# Designing a minibinder against ClpS

The target is the ATP-dependent Clp protease adapter protein ClpS from Micrococcales: MTAMPDVLSSPEIRESTEKAWRLIVWNDPVNLMSYVSYVFRSYFGFSPEKADKLMLQVHHDGFCTVRSGAREAIESDVHAMHGFGLQATMTQEA

The starting design is a 71-residue minibinder: SRIADAILAAELLAVGEAPEAIIELRRRGSPESPAIIRRLEGEIAESRRKIRELMRYFRENFGQLPEMDFL

The two are predicted to dock like this:
Amino acid sequence: MTAMPDVLSSPEIRESTEKAWRLIVWNDPVNLMSYVSYVFRSYFGFSPEKADKLMLQVHHDGFCTVRSGAREAIESDVHAMHGFGLQATMTQEA
Amino acid sequence: SRIADAILAAELLAVGEAPEAIIELRRRGSPESPAIIRRLEGEIAESRRKIRELMRYFRENFGQLPEMDFL
């Protein structure tokens, strides 16, 4: 949206064109693999298998995309990850 | 050394259950929860600060890091 409020952006149209945000968790040298997997299970409700898979992506690839969603939901996730001692950022999909 | 490993392990374990407590406190939404959550988050941050300092100390003085499954 530029500087003009666009009445063409009815809630349905605006929501259908808004790009999702991605939660990115980054590798770091101070957290244990088991702790990261535990946070993924506890906060996101992932199965042990999914949590371990994502943790291993962080370990091997340096990062993973944990999930996507609306800006405010992903902002809350970033805040939570920082509170749990993890390094996290968010980026909007192109 | 084994003593260094024990210190790091103890520090990591001291906050290991804090995320579950934070999640539960947020779910409850009691008036006291925000203060307790901030304290628990501070304990996690302090633990990570101590671990970073200990790892720097061991690298500088012993040329190696503890044998633990770090991320």

The site includes the target's N27–L32 loop, helical residues from M33 to Y43 and M55 to H59, and a patch around F84. The binder meets it with two helices and a C-terminal tail. All structures and binding effects here are computed, so however believable, they remain unmeasured predictions.

## 1. Position 48

Q: Binder R48, in helix 2, lies against target V30. What does R to V at position 48 do?

A: Predicted affinity is far lower, and no reliable binding pose emerges. Valine may be too short to reach the target loop. The starting design stays.

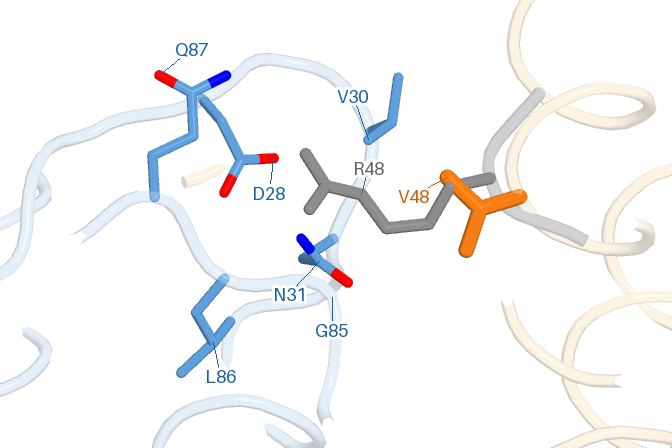
R to V at position 48 near target D28, V30, N31 and G85, with the old side chain gray, the new one orange and target residues blue. Throughout, dashed lines are the polar contacts of just the one model drawn; a bond that most other predictions lack is treated as absent in the text.

## 2. Position 70

Q: In the binder's tail, F70 touches target P29, V30 and L32. How does F to Y at position 70 fare?

A: The mutant greatly outperforms the start in silico and becomes the best design so far. Y70 leaves target V30 and L32, keeps P29, and hydrogen-bonds to H59 through its backbone. Binder V15 now meets target Y35, and binder L71 meets target D28. The more polar ring may encourage the tail to settle differently.

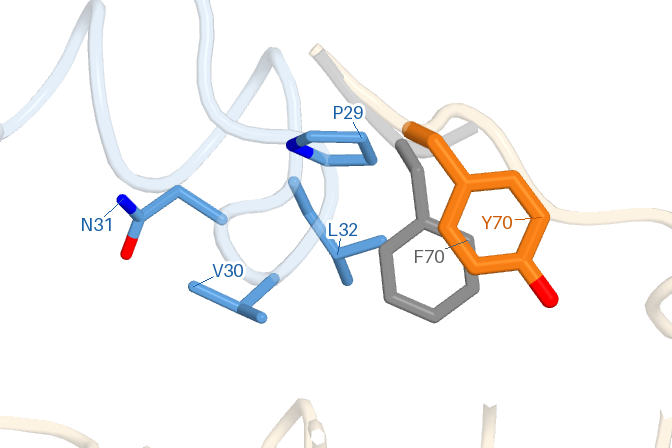
F to Y at position 70, beside target P29, V30, N31 and L32.

## 3. Position 44

Q: Binder I44, in helix 2, rests on target F84. What follows from I to Q at position 44?

A: The substitution is predicted to be very harmful, leaving the binder's placement uncertain. A flexible, polar amide probably fits the aromatic ring less well than isoleucine does.

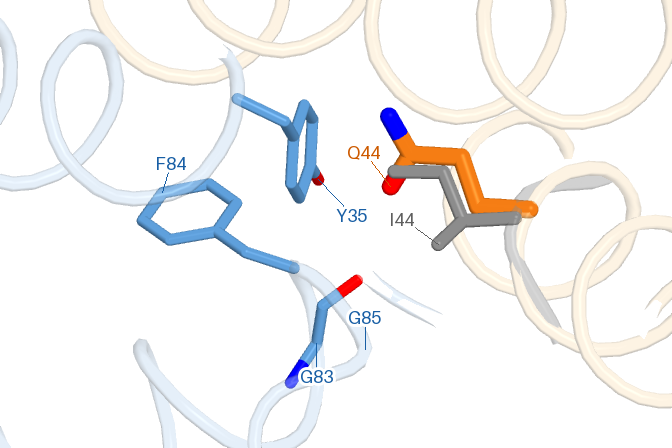
I to Q at position 44, with target Y35 and F84.

## 4. Position 69

Q: Binder D69, in the tail, touches target M33, and their backbones share a hydrogen bond. What about D to Y at position 69?

A: The mutant falls far below the best design so far in silico, with no dependable pose. Target M33 begins a helix, a setting that may favor a small, negatively charged neighbor.

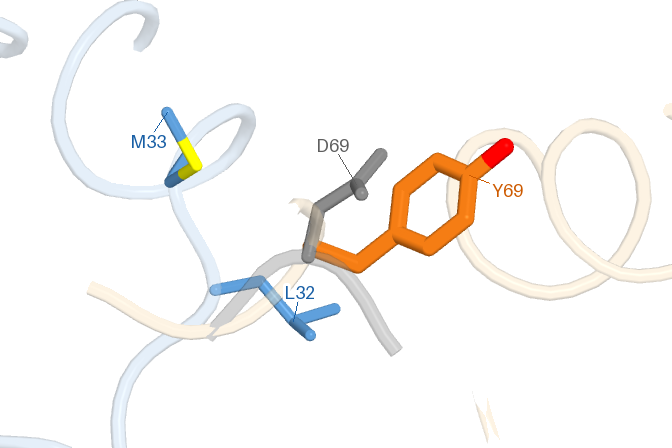
D to Y at position 69, beside target L32 and M33.

## 5. Position 51

Q: Binder I51 contacts target V30 from helix 2. What is the effect of I to P at position 51?

A: Predicted affinity drops steeply, and the complex cannot be modelled with confidence. Proline lacks a backbone NH and likely distorts the helix facing target V30.

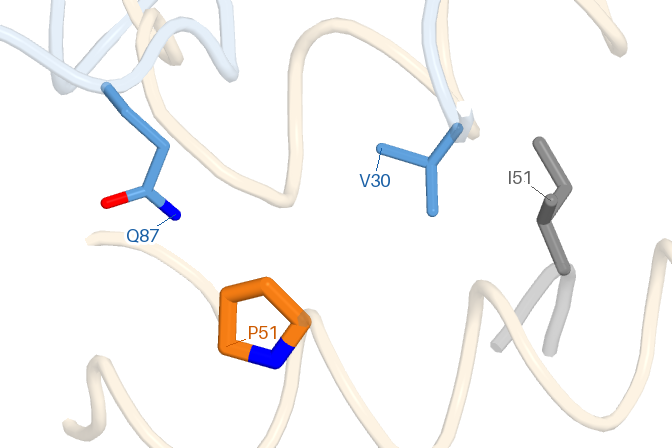
I to P at position 51, with target V30 and Q87.

## 6. Position 15

Q: Binder V15, in helix 1, sits against target Y35. How does V to F at position 15 compare?

A: It underperforms by a wide margin in silico. F15 still touches target Y35, but the binder shifts, perhaps to accommodate the ring. Binder E20 gains a salt bridge to target R41, which binder I23 also touches, and binder I44 reaches target Y38. Meanwhile binder L12 loses target L32, and binder P19 loses target Y35 and F84. The new contacts apparently do not compensate.

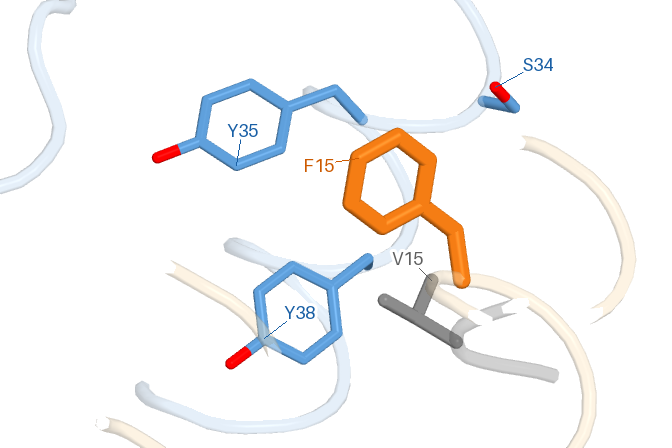
V to F at position 15, near target S34, Y35 and Y38.

## 7. Position 22

Q: From helix 1, binder I22 leans on target F84. What happens with I to N at position 22?

A: Predicted affinity is much lower, and no convincing pose is found. Short, polar asparagine is probably a poor cover for this hydrophobic ring.

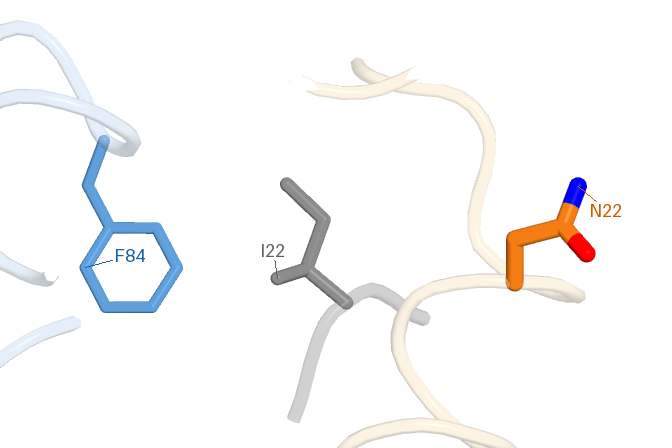
I to N at position 22, beside target F84.

## 8. Position 23

Q: Binder I23, also in helix 1, nestles among target S42, Y43 and F84. What does I to E at position 23 bring?

A: It is predicted to be highly harmful, and the binding mode is unresolved. Burying a carboxylate beside aromatic rings likely costs hydration without supplying a charged partner.

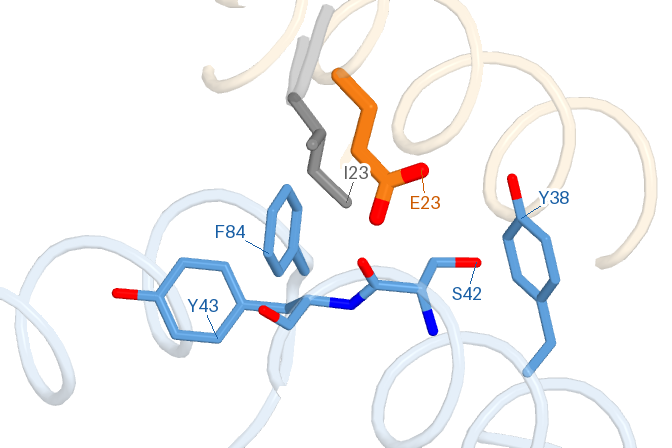
I to E at position 23, among target Y38, S42, Y43 and F84.

## 9. Position 69

Q: Binder D69 pairs with target M33, backbone to backbone. How does D to V at position 69 fare?

A: Like tyrosine, valine badly underperforms in silico and gives no trustworthy pose. Either could in principle keep the backbone bond, which suggests that the aspartate side chain itself matters.

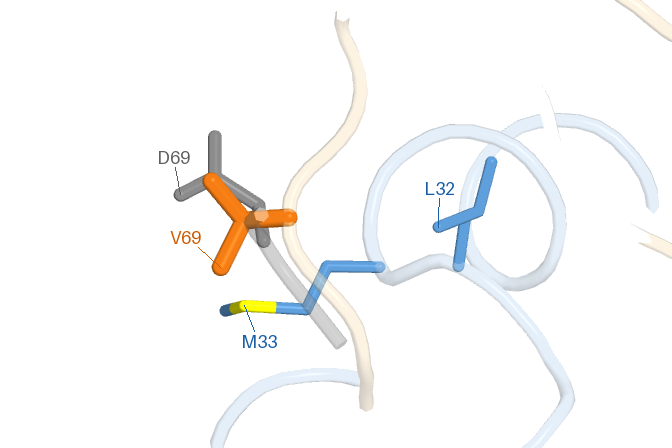
D to V at position 69, with target L32 and M33.

## 10. Position 44

Q: Binder I44 adjoins target F84. What results from I to L at position 44?

A: Predicted affinity is far lower, with no clear placement on the target. Since leucine and glutamine both fare poorly, hydrophobicity alone seems insufficient, and isoleucine's branching may provide the fit.

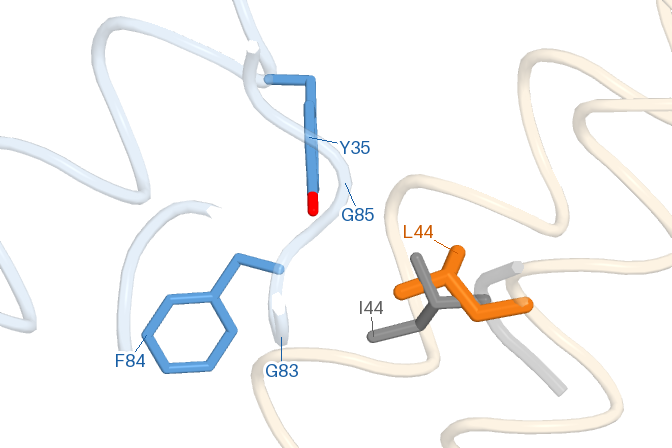
I to L at position 44, near target Y35, G83, F84 and G85.

## 11. Position 48

Q: In the best design so far, binder R48 touches target V30 and hydrogen-bonds to target N31. What about R to Q at position 48?

A: The substitution is predicted to be severely harmful, and the pose is uncertain. Glutamine can form hydrogen bonds, but arginine's reach or charge is probably needed too.

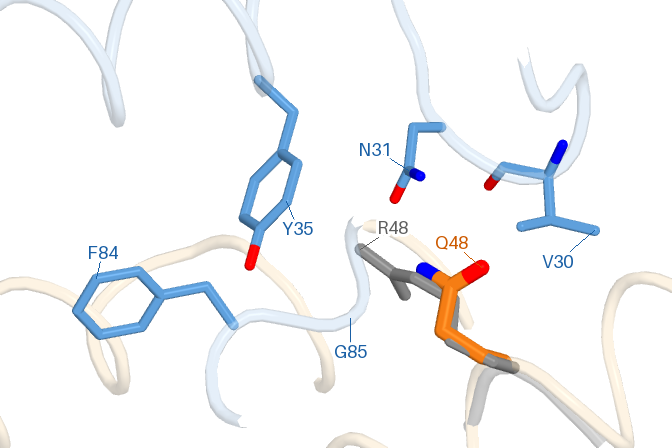
R to Q at position 48, near target V30, N31 and G85.

## 12. Position 12

Q: Binder L12, in helix 1, meets target L32. What does L to E at position 12 do?

A: Predicted affinity is lower. E12 makes no lasting contact with the target, although binder R48 picks up target Y35. The charged side chain presumably prefers water to the target's leucine.

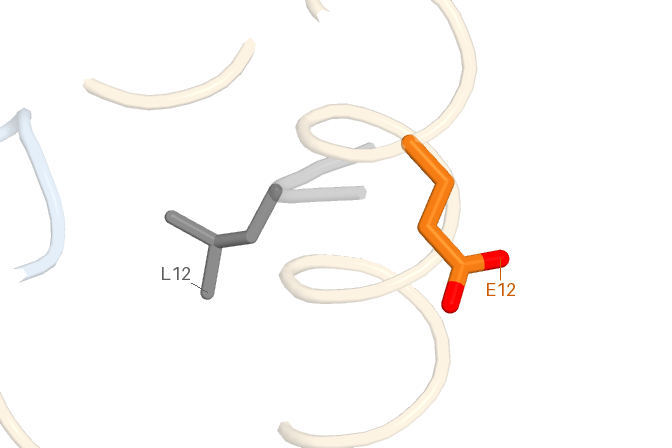
L to E at position 12, with no target residue near enough to draw.

## 13. Position 48

Q: Binder R48 engages target V30 and N31. With binder Y70 now present, how does R to V at position 48 compare?

A: It again underperforms heavily in silico, without a credible pose. Valine cannot make the side-chain hydrogen bond, and the altered tail does not appear to relieve the need for arginine.

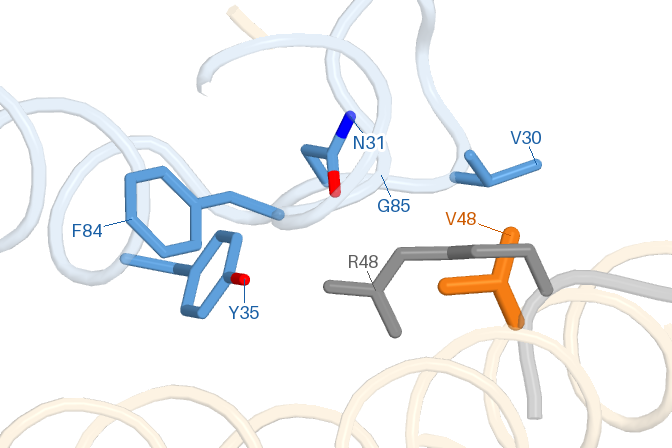
R to V at position 48, with target V30, N31, Y35 and F84.

## 14. Position 13

Q: Binder L13, in helix 1, only grazes target L32. What follows from L to W at position 13?

A: Predicted affinity falls sharply, and no well-defined complex emerges. So slight a contact does not explain this, though the bulky indole might crowd its neighbors.

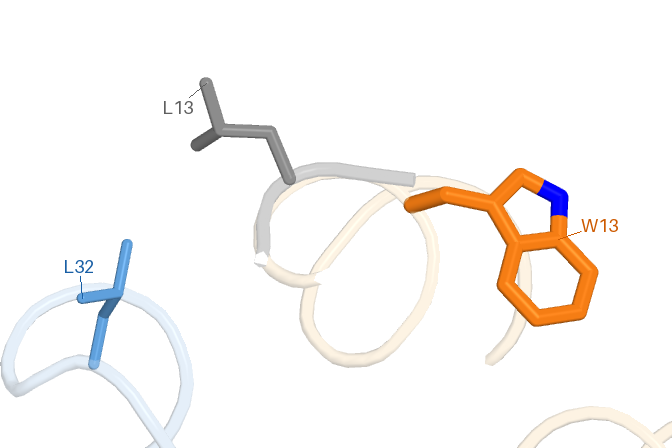
L to W at position 13, beside target L32.

## 15. Position 71

Q: The binder's terminal L71 sits among target N27, D28, V36, M55 and V58. Its backbone hydrogen-bonds to target N27, H59 and the N31 backbone. What happens with L to P at position 71?

A: This is predicted to be very harmful, with no reliable pose. Proline probably fills the pocket poorly, and its ring removes the backbone's hydrogen-bond donor.

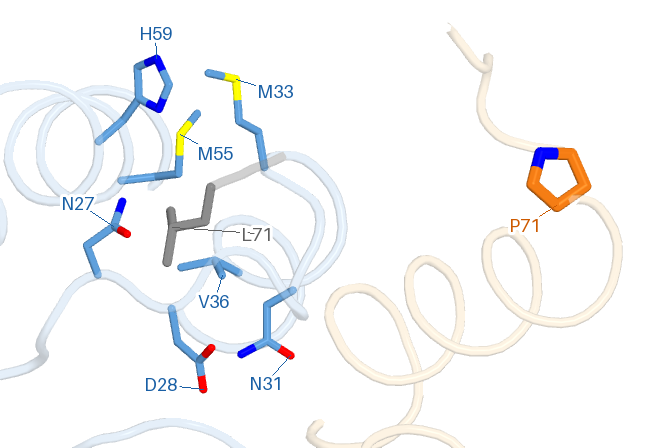
L to P at position 71, among target N27, N31, V36, M55 and H59.

## 16. Position 12

Q: Binder L12 lies against target L32. What does L to Y at position 12 bring?

A: The substitution is predicted to be helpful and joins Y70 in the best design so far. Y12 keeps target L32, touches target V30 and hydrogen-bonds to the V30 backbone. Binder V15 loses target Y35, and binder Y70 loses target P29 and H59. Unlike glutamate, tyrosine offers a nonpolar ring with a polar tip, which may outweigh those losses.

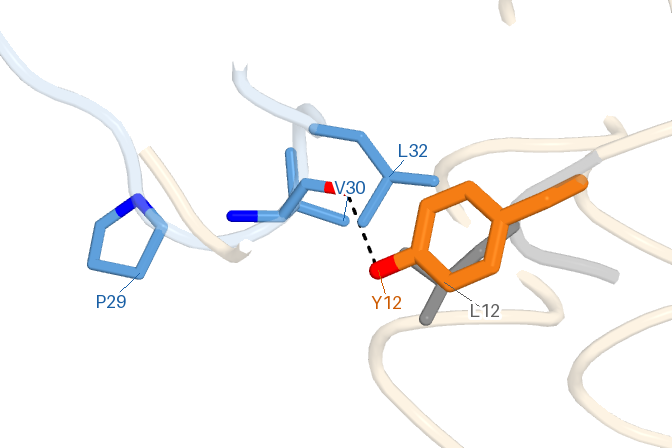
L to Y at position 12, near target P29, V30 and L32.

## 17. Position 19

Q: Binder P19, in helix 1, touches target Y35, Y38 and F84. How does P to A at position 19 fare?

A: Predicted affinity is far higher, and the substitution is kept. A19 retains target Y35 and F84 but not Y38. Binder V15 regains target Y35, and binder R26 moves from target A80 to Y43. The salt bridge with target D28 passes from binder R52 to R48, while binder L71 loses its hydrogen bond to target N27. Alanine likely allows a more regular helix.

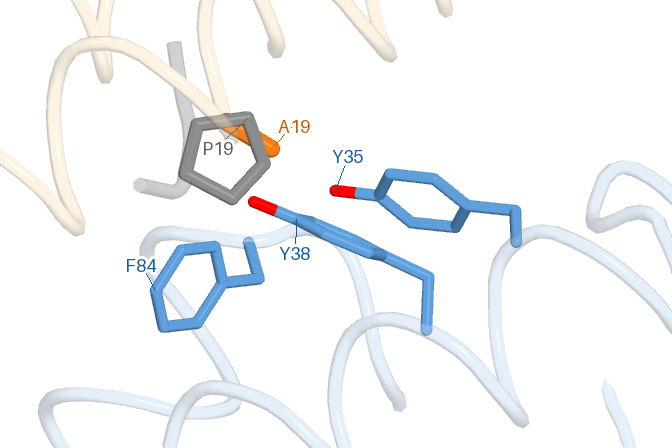
P to A at position 19, with target Y35, Y38 and F84.

## What ClpS wants from a binder

The best design overall carries Y12, A19 and Y70, and far outperforms the start in silico: SRIADAILAAEYLAVGEAAEAIIELRRRGSPESPAIIRRLEGEIAESRRKIRELMRYFRENFGQLPEMDYL

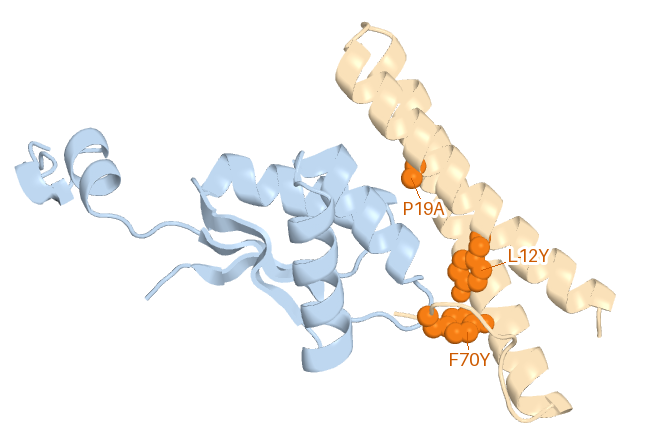
The final complex, with the target pale blue, the binder pale orange and side chains that differ from the start as orange spheres.

Around target Y35 and F84, the predictions favor closely fitting nonpolar binder residues: a compact V15, a helix-friendly A19, and isoleucine at positions 22, 23 and 44. Along the target's D28–L32 loop, they favor a hydrogen-bonding aromatic at binder position 12, a long, positive arginine at 48, and a nonpolar isoleucine at 51. In the tail they favor D69, which in the final model hydrogen-bonds to target M33 and S34, then Y70 and a pocket-filling L71.

The predictions argue against polar replacements for the isoleucines facing target F84, and even against leucine at binder position 44. They also disfavor glutamate at 12, large rings at 13 or 15, shorter side chains at 48, tyrosine or valine at 69, and proline at 19, 51 or 71.